Interviewer: What chemical problem does this site pose?

Designer: The target, a phage tail fiber protein, offers a helical surface that mixes hydrophobic and polar side chains, bordered by a loop carrying both positive and negative charges. A binder has to cover the nonpolar patches without burying polar groups that have no partner. Every structure and outcome we discuss is computed, and none is measured.

Interviewer: The target sequence is: MALKLRTVKTYPLDGSTVDFNITFEYLARKFVSVTLSSKDRKELILNQDFRFTTKTQITTTRAWSSSDGYTMIEIRRYTSATDRLVDFSDGSILRAYDLNIAQVQTLHVAEEARDLTADTIGVNNDGNLDARGRRI

The starting design is a 69-residue minibinder: NEERIREIIRFLQRSIEMLEAALAELEEEEDEDEEDEEERRYRYFLIRVIRIIIGSVRRALERLERRRQ

Folding the sequences together gives this model.
């Protein structure tokens, strides 16, 4: 099994489960992408097809299954790389809060790019890699 | 997705430009202003943190550039 991705979590669709956990941190709800997949993909729309029930959980408006043509649900972080959450371009006083948000946004997009490049050949699942890894 | 990666690379490059501009402003203010000690220590803290962040972003950018080749 390949190295666990840090910005994506997938779950099987079983026809009854509607609550799915978010396993990564994110800066805004709009940066969380929810997609049903099989050979085809269907992007779900926030507040139409799913809602956030907590900071760490989304709930779909209906249960999905393979009889619908989809076998997995993918919860992915897709942070904006074009819309900055903070801006200090006008010489305003720089606050640590703003620097922290800007840094986290930068870190998040870098992590997402790392996962997209498939540049890590995963440690075999028979190795010592802990897929749940980090303290939350 | 090559297009997403290019978008992220541009974002990282712009982040460095903004951080370098902020750093230059903080260093210029240090030379011109008579601040109390607490304000000076905070400015030095920001300068140090910004330099560390620039380094981290440059390393991430270099890694992404190599892997695209």
């Amino acid at each position: 099994m390949a190295l666990k991705l840090r910005t994506v979590k997938t779950y099987p669709l079983d026809g009854s489960t509607v609550d799915f956990n978010i396993t990564f941190e994110y800066l805004a709800r709009k940066f969380v992408s929810v997609t049903l997949s099989s050979k085809d993909r269907k992007e779900l729309i926030l507040n139409q097809d799913f809602r956030f029930t907590t900071k760490t959980q989304i709930t779909t408006t209906r249960a999905w299954s393979s009889s619908d043509g989809y076998t997995m649900i993918e919860i992915r972080r897709y942070t904006s790389a074009t819309d900055r959450l903070v801006d200090f371009s006008d010489g305003s006083i720089l606050r640590a809060y703003d620097l922290n948000i800007a840094q986290v946004q930068t870190l998040h997009v870098a992590e997402e790019a790392r996962d997209l490049t498939a540049d890590t050949i995963g440690v075999n699942n028979d190795g010592n890699l802990d897929a749940r890894g980090r303290r939350i | 997705n090559e297009e997403r990666i290019r978008e992220i690379i541009r974002f990282l490059q712009r982040s460095i430009e903004m951080l370098e501009a902020a750093l230059a402003e903080l260093e210029e203010e240090e030379d011109e202003d008579e601040e109390d000690e607490e304000e000076r220590r905070y400015r030095y803290f920001l300068i140090r943190v910004i330099r560390i962040i620039i380094g981290s972003v440059r390393r991430a950018l270099e890694r992404l550039e190599r892997r695209r080749q």

How do they meet?

Designer: The binder uses two helices. The first runs along the target's loop and helix, near R84 and V109, and the second follows the target's helical surface from A96 to A113. Each trial makes substitutions in the running best and is compared with it.

Interviewer: Trial 1 changes R to L at position 4, A to E at position 22 and R to Q at position 67. What happens?

Designer: Predicted affinity is much lower. Binder R4 packs against target Y78 and L116, hydrogen-bonds to the T79 backbone and forms a salt bridge with E112, while binder A22 and R67 only graze the target. The variant has no reliable placement. Losing the polar contacts of R4 is a plausible cause, though it is not isolated.

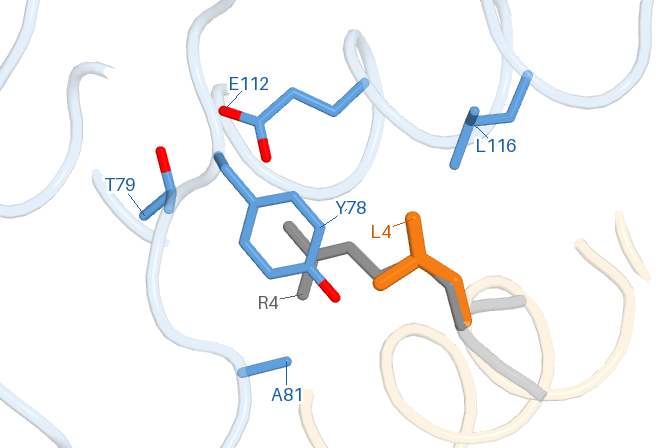
R to L at position 4, overlaid on the earlier pose near target Y78, E112 and L116, with the old side chain gray, the new one orange and target residues blue. In every panel, a dashed line is a polar contact in that particular model; a bond that most other predictions lack is treated as absent in the text.

Interviewer: What about L to T at position 12 with L to Q at position 64?

Designer: The pair gives far lower predicted affinity. Binder L12 lightly touches target T106 and V109, and binder L64 rests on target A113. Both replacements are more polar and may weaken hydrophobic packing, but the new complex is too uncertain to show how.

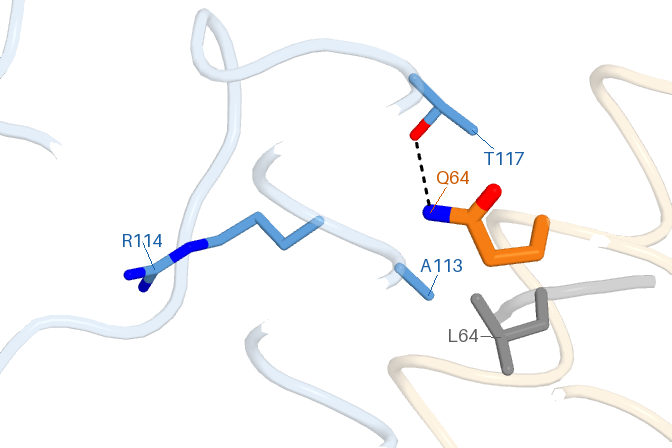
L to Q at position 64, with target A113, R114 and T117.

Interviewer: And I to M at position 53?

Designer: Predicted affinity is higher, and this becomes the running best. From the second helix, both side chains pack against target L99 and Q103. Flexible, unbranched methionine may fit that surface more comfortably. A close approach between two positive charges, binder R63 and target R114, also disappears.

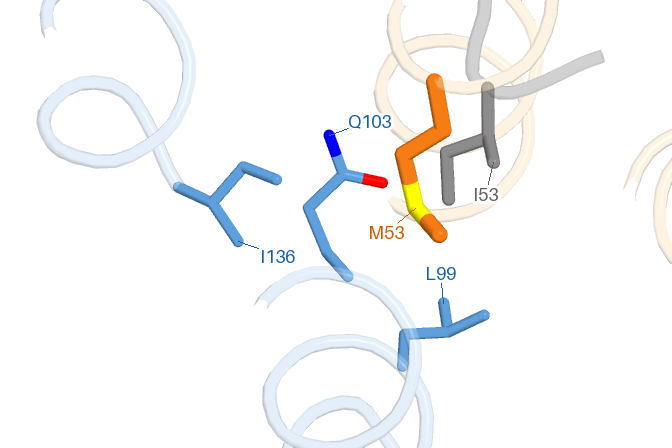
I to M at position 53, with target L99 and Q103.

Interviewer: Trial 4 combines S to L at position 56 with R to M at position 67.

Designer: Predicted affinity is much lower, with no dependable binding geometry. Binder S56 sits at the edge of target Q103, and in the running best binder R67 packs against target T117 and hydrogen-bonds to it. Both substitutions put nonpolar groups beside polar partners, so either could be responsible.

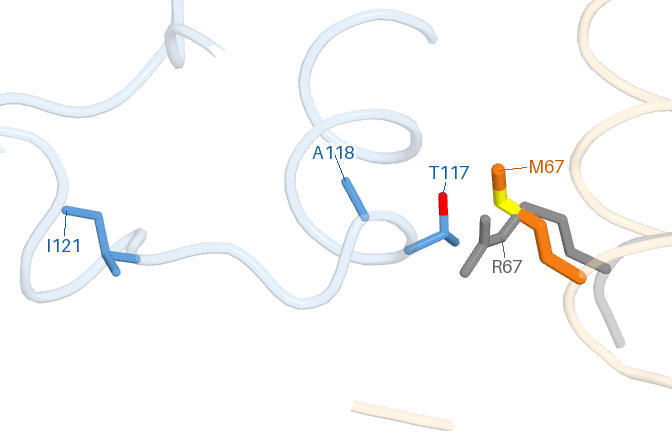
R to M at position 67, with target T117, A118 and I121.

Interviewer: How does A to L at position 60 fare?

Designer: It leaves predicted affinity far lower. Binder A60, on the second helix, has no consistent target contact, and the leucine variant cannot be placed with confidence. Crowding is possible, but the contacts do not explain the result.

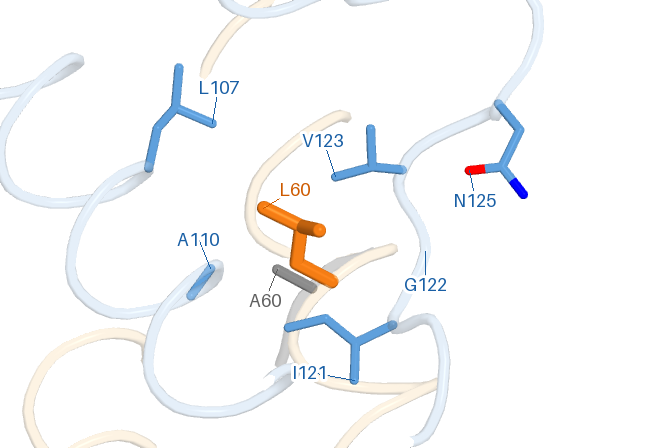
A to L at position 60, with target L107, A110 and I121.

Interviewer: What does S to L at position 56 do alone?

Designer: Predicted affinity is again much lower, so this substitution is enough to cause a loss like that in trial 4. The small serine only brushes target Q103. A bulky hydrocarbon may suit that polar neighbor poorly, although there is no trustworthy new pose to inspect.

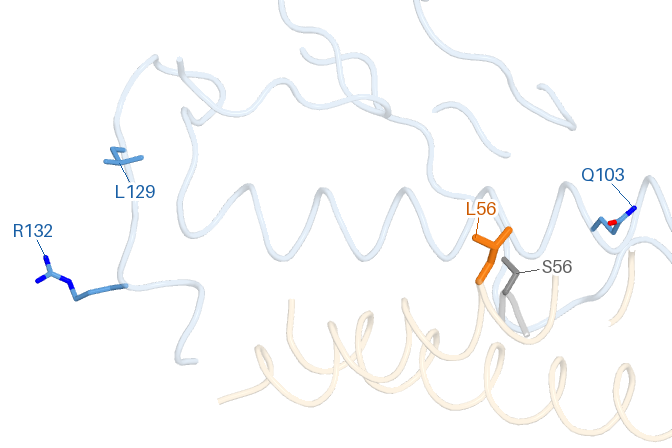
S to L at position 56, with target Q103, L129 and R132.

Interviewer: Trial 7 changes F to I at position 11, R to D at position 14 and L to F at position 19.

Designer: Together they make predicted affinity far lower and leave the pose unresolved. On the first helix, binder F11 packs against target A81, R84, Q105, T106 and V109, and its backbone hydrogen-bonds to R84. Binder R14 and L19 make only glancing contacts. That makes position 11 the leading suspect, without clearing the others.

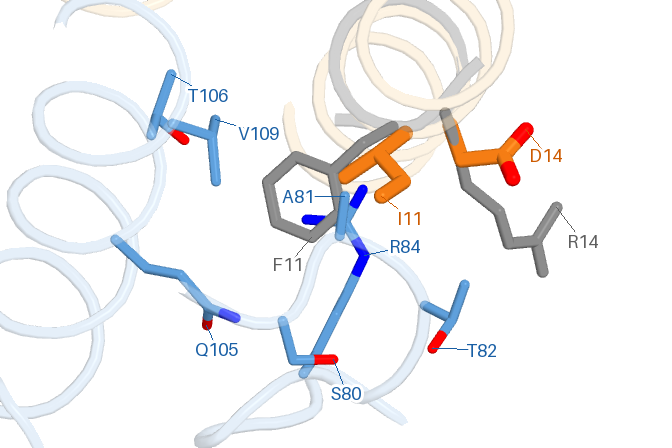
F to I at position 11 and R to D at position 14, overlaid on the earlier pose near target A81, R84, Q105 and V109.

Interviewer: What comes of M to L at position 18 with E to R at position 25?

Designer: The pair has higher predicted affinity, and both are carried forward. Binder L18 keeps methionine's packing against target R84 but loses that against F88. Binder E25 has no stable contact, whereas R25 just reaches target D90 and G91, putting a positive charge near an acid. Binder L26 and L46 also gain packing against target L94, while binder I5 leaves target T117. The charge reversal may help, but neither substitution is isolated.

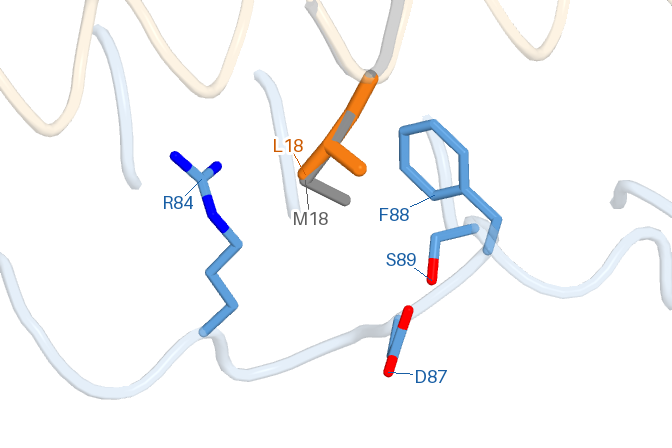
M to L at position 18, with target R84 and F88.

Interviewer: And F to I at position 11 by itself?

Designer: Predicted affinity is much lower, and no convincing pose emerges. The phenylalanine ring spans the target's loop, at A81 and R84, and its helix, at Q105 and V109. Isoleucine is hydrophobic too, but it is shorter and branched, and probably cannot fill the same space.

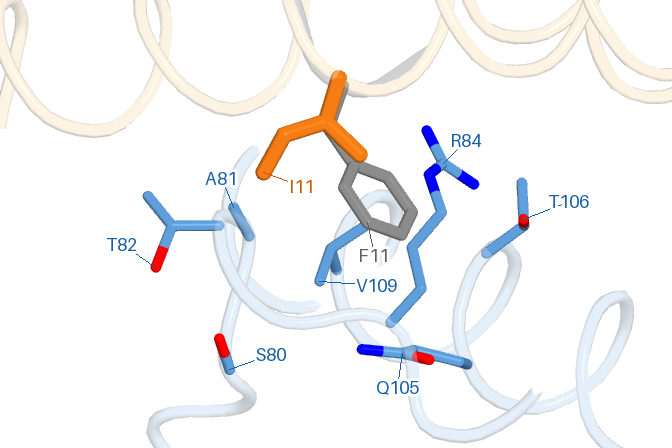
F to I at position 11, overlaid on the earlier pose near target A81, R84, Q105 and V109.

Interviewer: Trial 10 is S to Q at position 15.

Designer: Here predicted affinity is far lower. Binder S15, one helical turn from F11, hydrogen-bonds to target R84. Glutamine can form such bonds too, but the variant has no reliable placement. Its extra length may be hard to accommodate among these particular neighbors.

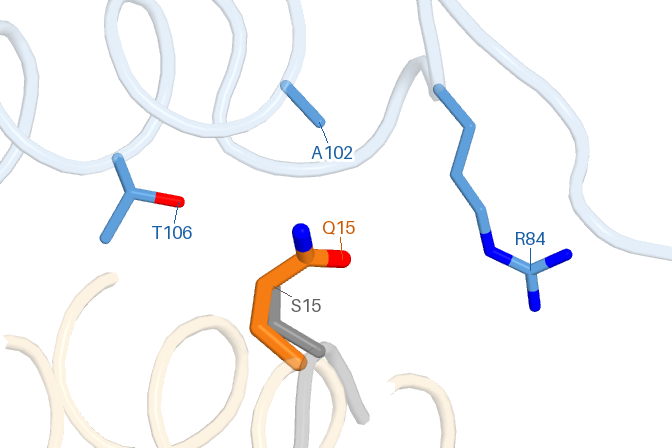
S to Q at position 15, with target R84, A102 and T106.

Interviewer: Suppose S to Q at position 15 comes with S to E at position 56 and R to A at position 67?

Designer: Predicted affinity is still much lower than for the running best. Binder Q15 now hydrogen-bonds to target R84 and T106 and packs against R84. Binder E56, like serine, grazes target Q103, and binder A67 sits more closely on target T117 than arginine does. However, binder R14 comes near target R84. That repulsion may offset the gains, though the contacts do not fully explain so large a loss.

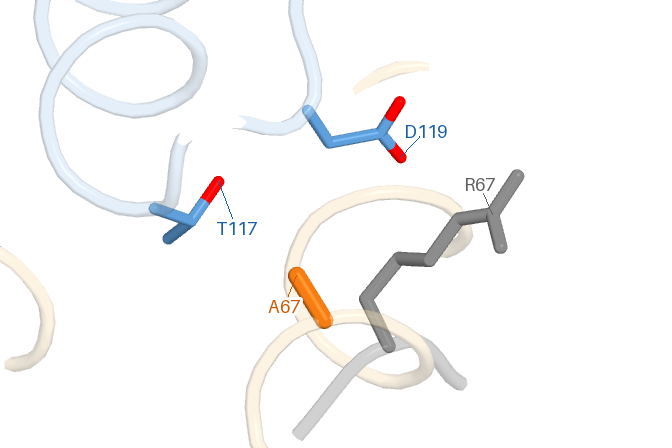
R to A at position 67, with target T117 and D119.

Interviewer: Trial 12 takes R to E at position 14, L to F at position 26 and R to A at position 67.

Designer: Predicted affinity is higher, and all three enter the running best. Where binder R14 only skims target R84, E14 forms a salt bridge with it. Binder F26 keeps leucine's packing against target L94, and position 67 remains in marginal contact with target T117. Elsewhere, binder L18 and V49 gain packing against target F88 and L99 respectively, while binder L46 leaves target L94. The charge pair is an attractive explanation, but the gain belongs to the set.

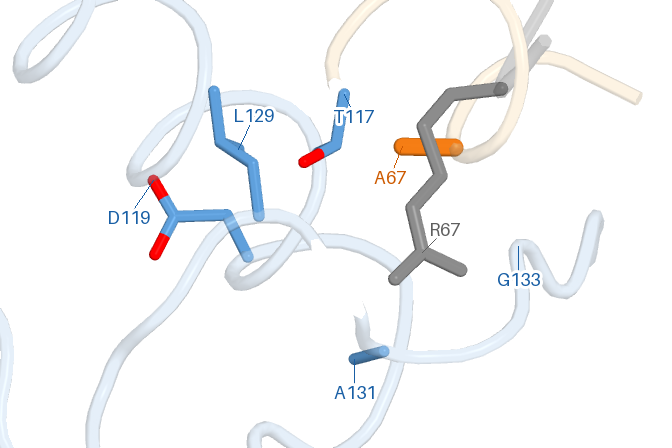
R to A at position 67, with target T117, D119 and L129.

Interviewer: What about R to A at position 25?

Designer: That makes predicted affinity much lower. In the running best, binder R25 forms a salt bridge with target D90 and hydrogen-bonds to the S89 backbone. Alanine reaches neither. Among other shifts, binder L18 loses target F88 and binder R63 approaches target R114 again. The arginine appears to secure this end of the interface.

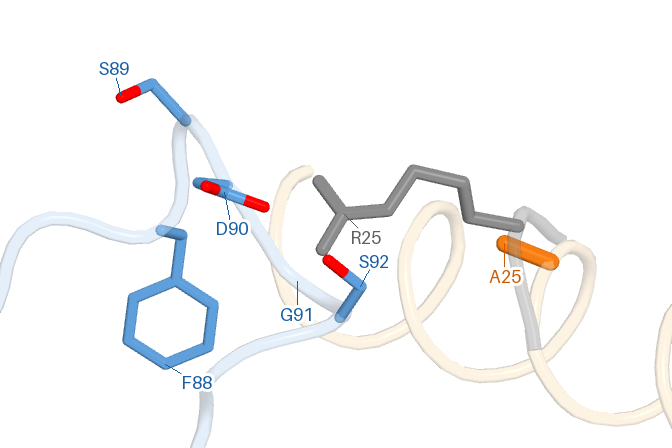
R to A at position 25, with target F88, S89 and D90.

Interviewer: And Y to F at position 42?

Designer: Predicted affinity is far lower. Binder Y42, on the second helix, hydrogen-bonds to the backbone of target A96. Phenylalanine lacks the hydroxyl and holds no lasting contact, and binder L46 also loses its packing against A96. The hydroxyl probably pins this region in place.

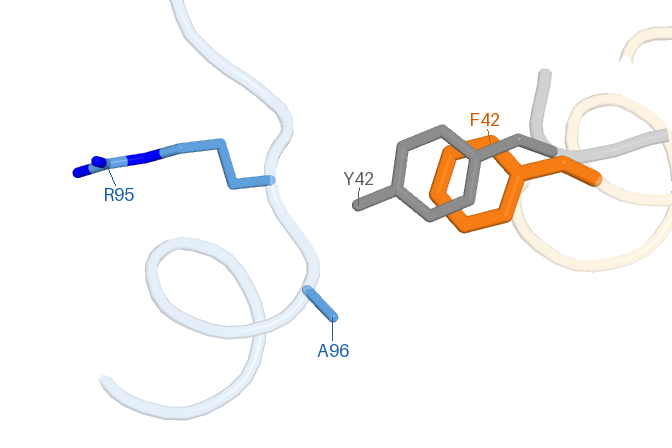
Y to F at position 42, with target R95 and A96.

Interviewer: Trial 15 pairs S to Q at position 15 with V to T at position 57.

Designer: This combination has higher predicted affinity and becomes the running best. Binder Q15 retains the hydrogen bond to target R84 and adds packing against F88. Binder T57 settles against target T106, which valine hardly reaches, while binder F11 gives up that contact. Binder L46 and A67 gain packing against target L99 and T117 respectively. Given trials 10 and 11, glutamine's effect seems to depend on its surroundings. T57, the substitutions from trial 12, or both could make the difference.

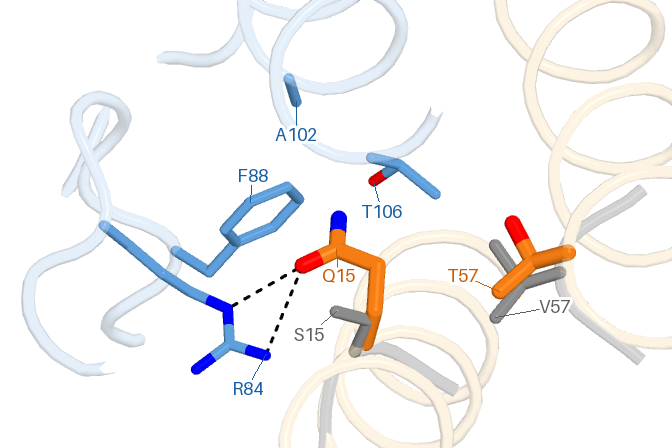
S to Q at position 15 and V to T at position 57, with target R84, F88 and T106.

Interviewer: How about L to T at position 64?

Designer: Predicted affinity is about the same, so leucine stays. Threonine makes only light contact with target A113, where leucine packs, and binder Y42 loses its packing against target A96. A large hydrophobic side chain at position 64 appears dispensable in this design.

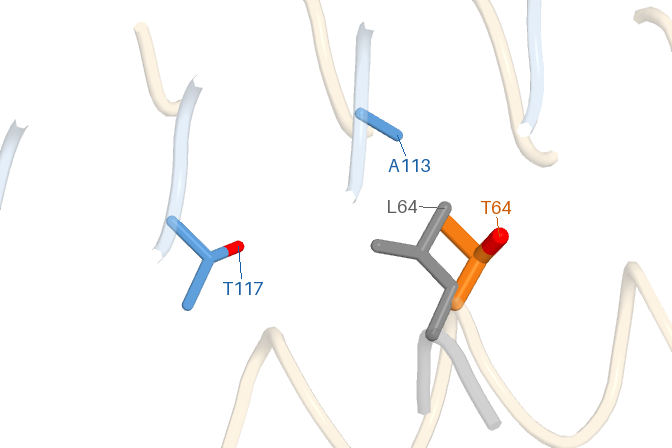
L to T at position 64, with target A113 and T117.

Interviewer: Trial 17 combines S to E at position 56, A to L at position 60 and L to T at position 64.

Designer: There is little change in predicted affinity, and none is kept. Binder E56 loses serine's hydrogen bond to target Q103, binder L60 gains packing against target T106 and A110, and binder T64 only grazes target A110 and A113. Gains and losses may cancel. Unlike in trial 5, leucine is tolerated at position 60, perhaps because the smaller residue at 64 leaves room, though other positions differ too.

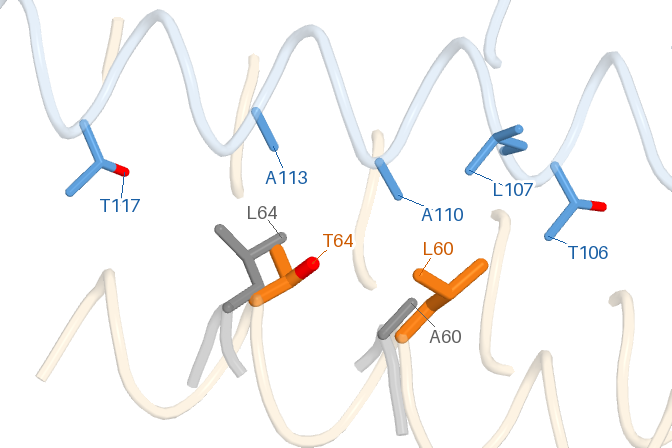
A to L at position 60 and L to T at position 64, with target T106, A110 and A113.

Interviewer: Which design is best overall?

Designer: The one from trial 15, whose predicted affinity is much higher than at the start and whose interface is modelled with confidence. It carries E14, Q15, L18, R25, F26, M53, T57 and A67.

Its sequence is: NEERIREIIRFLQEQIELLEAALARFEEEEDEDEEDEEERRYRYFLIRVIRIMIGSTRRALERLERARQ

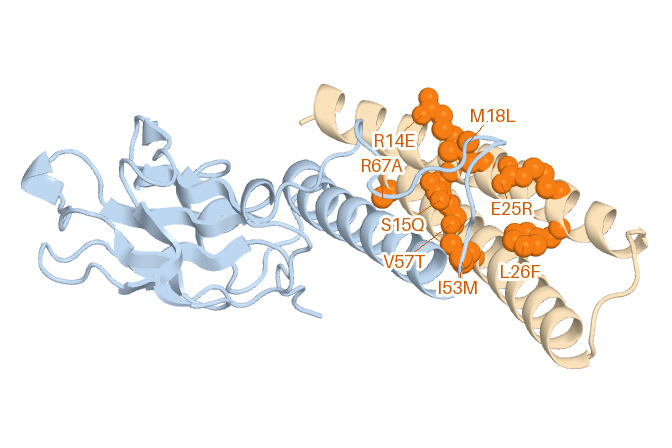
The whole final complex, with the target pale blue, the binder pale orange and side chains that differ from the start as orange spheres.

Interviewer: So what does this target want from a binder?

Designer: The predictions favor an aromatic ring at binder position 11 between the target's loop and helix, arginine at 25 facing target D90, and tyrosine at 42 reaching the target's A96 backbone. Single substitutions support each. With less direct evidence, they favor arginine at binder position 4 beside target E112, an acid at 14 beside target R84, and glutamine at 15 together with threonine at 57.

They also favor hydrophobic cover: binder L18 and L19 on target F88, binder F26 on target L94, and binder M53 with its neighbors on target L99. They argue against leucine at binder position 56, against enlarging 15 or 60 without regard to nearby residues, and possibly against positive charges close to target R84 or R114.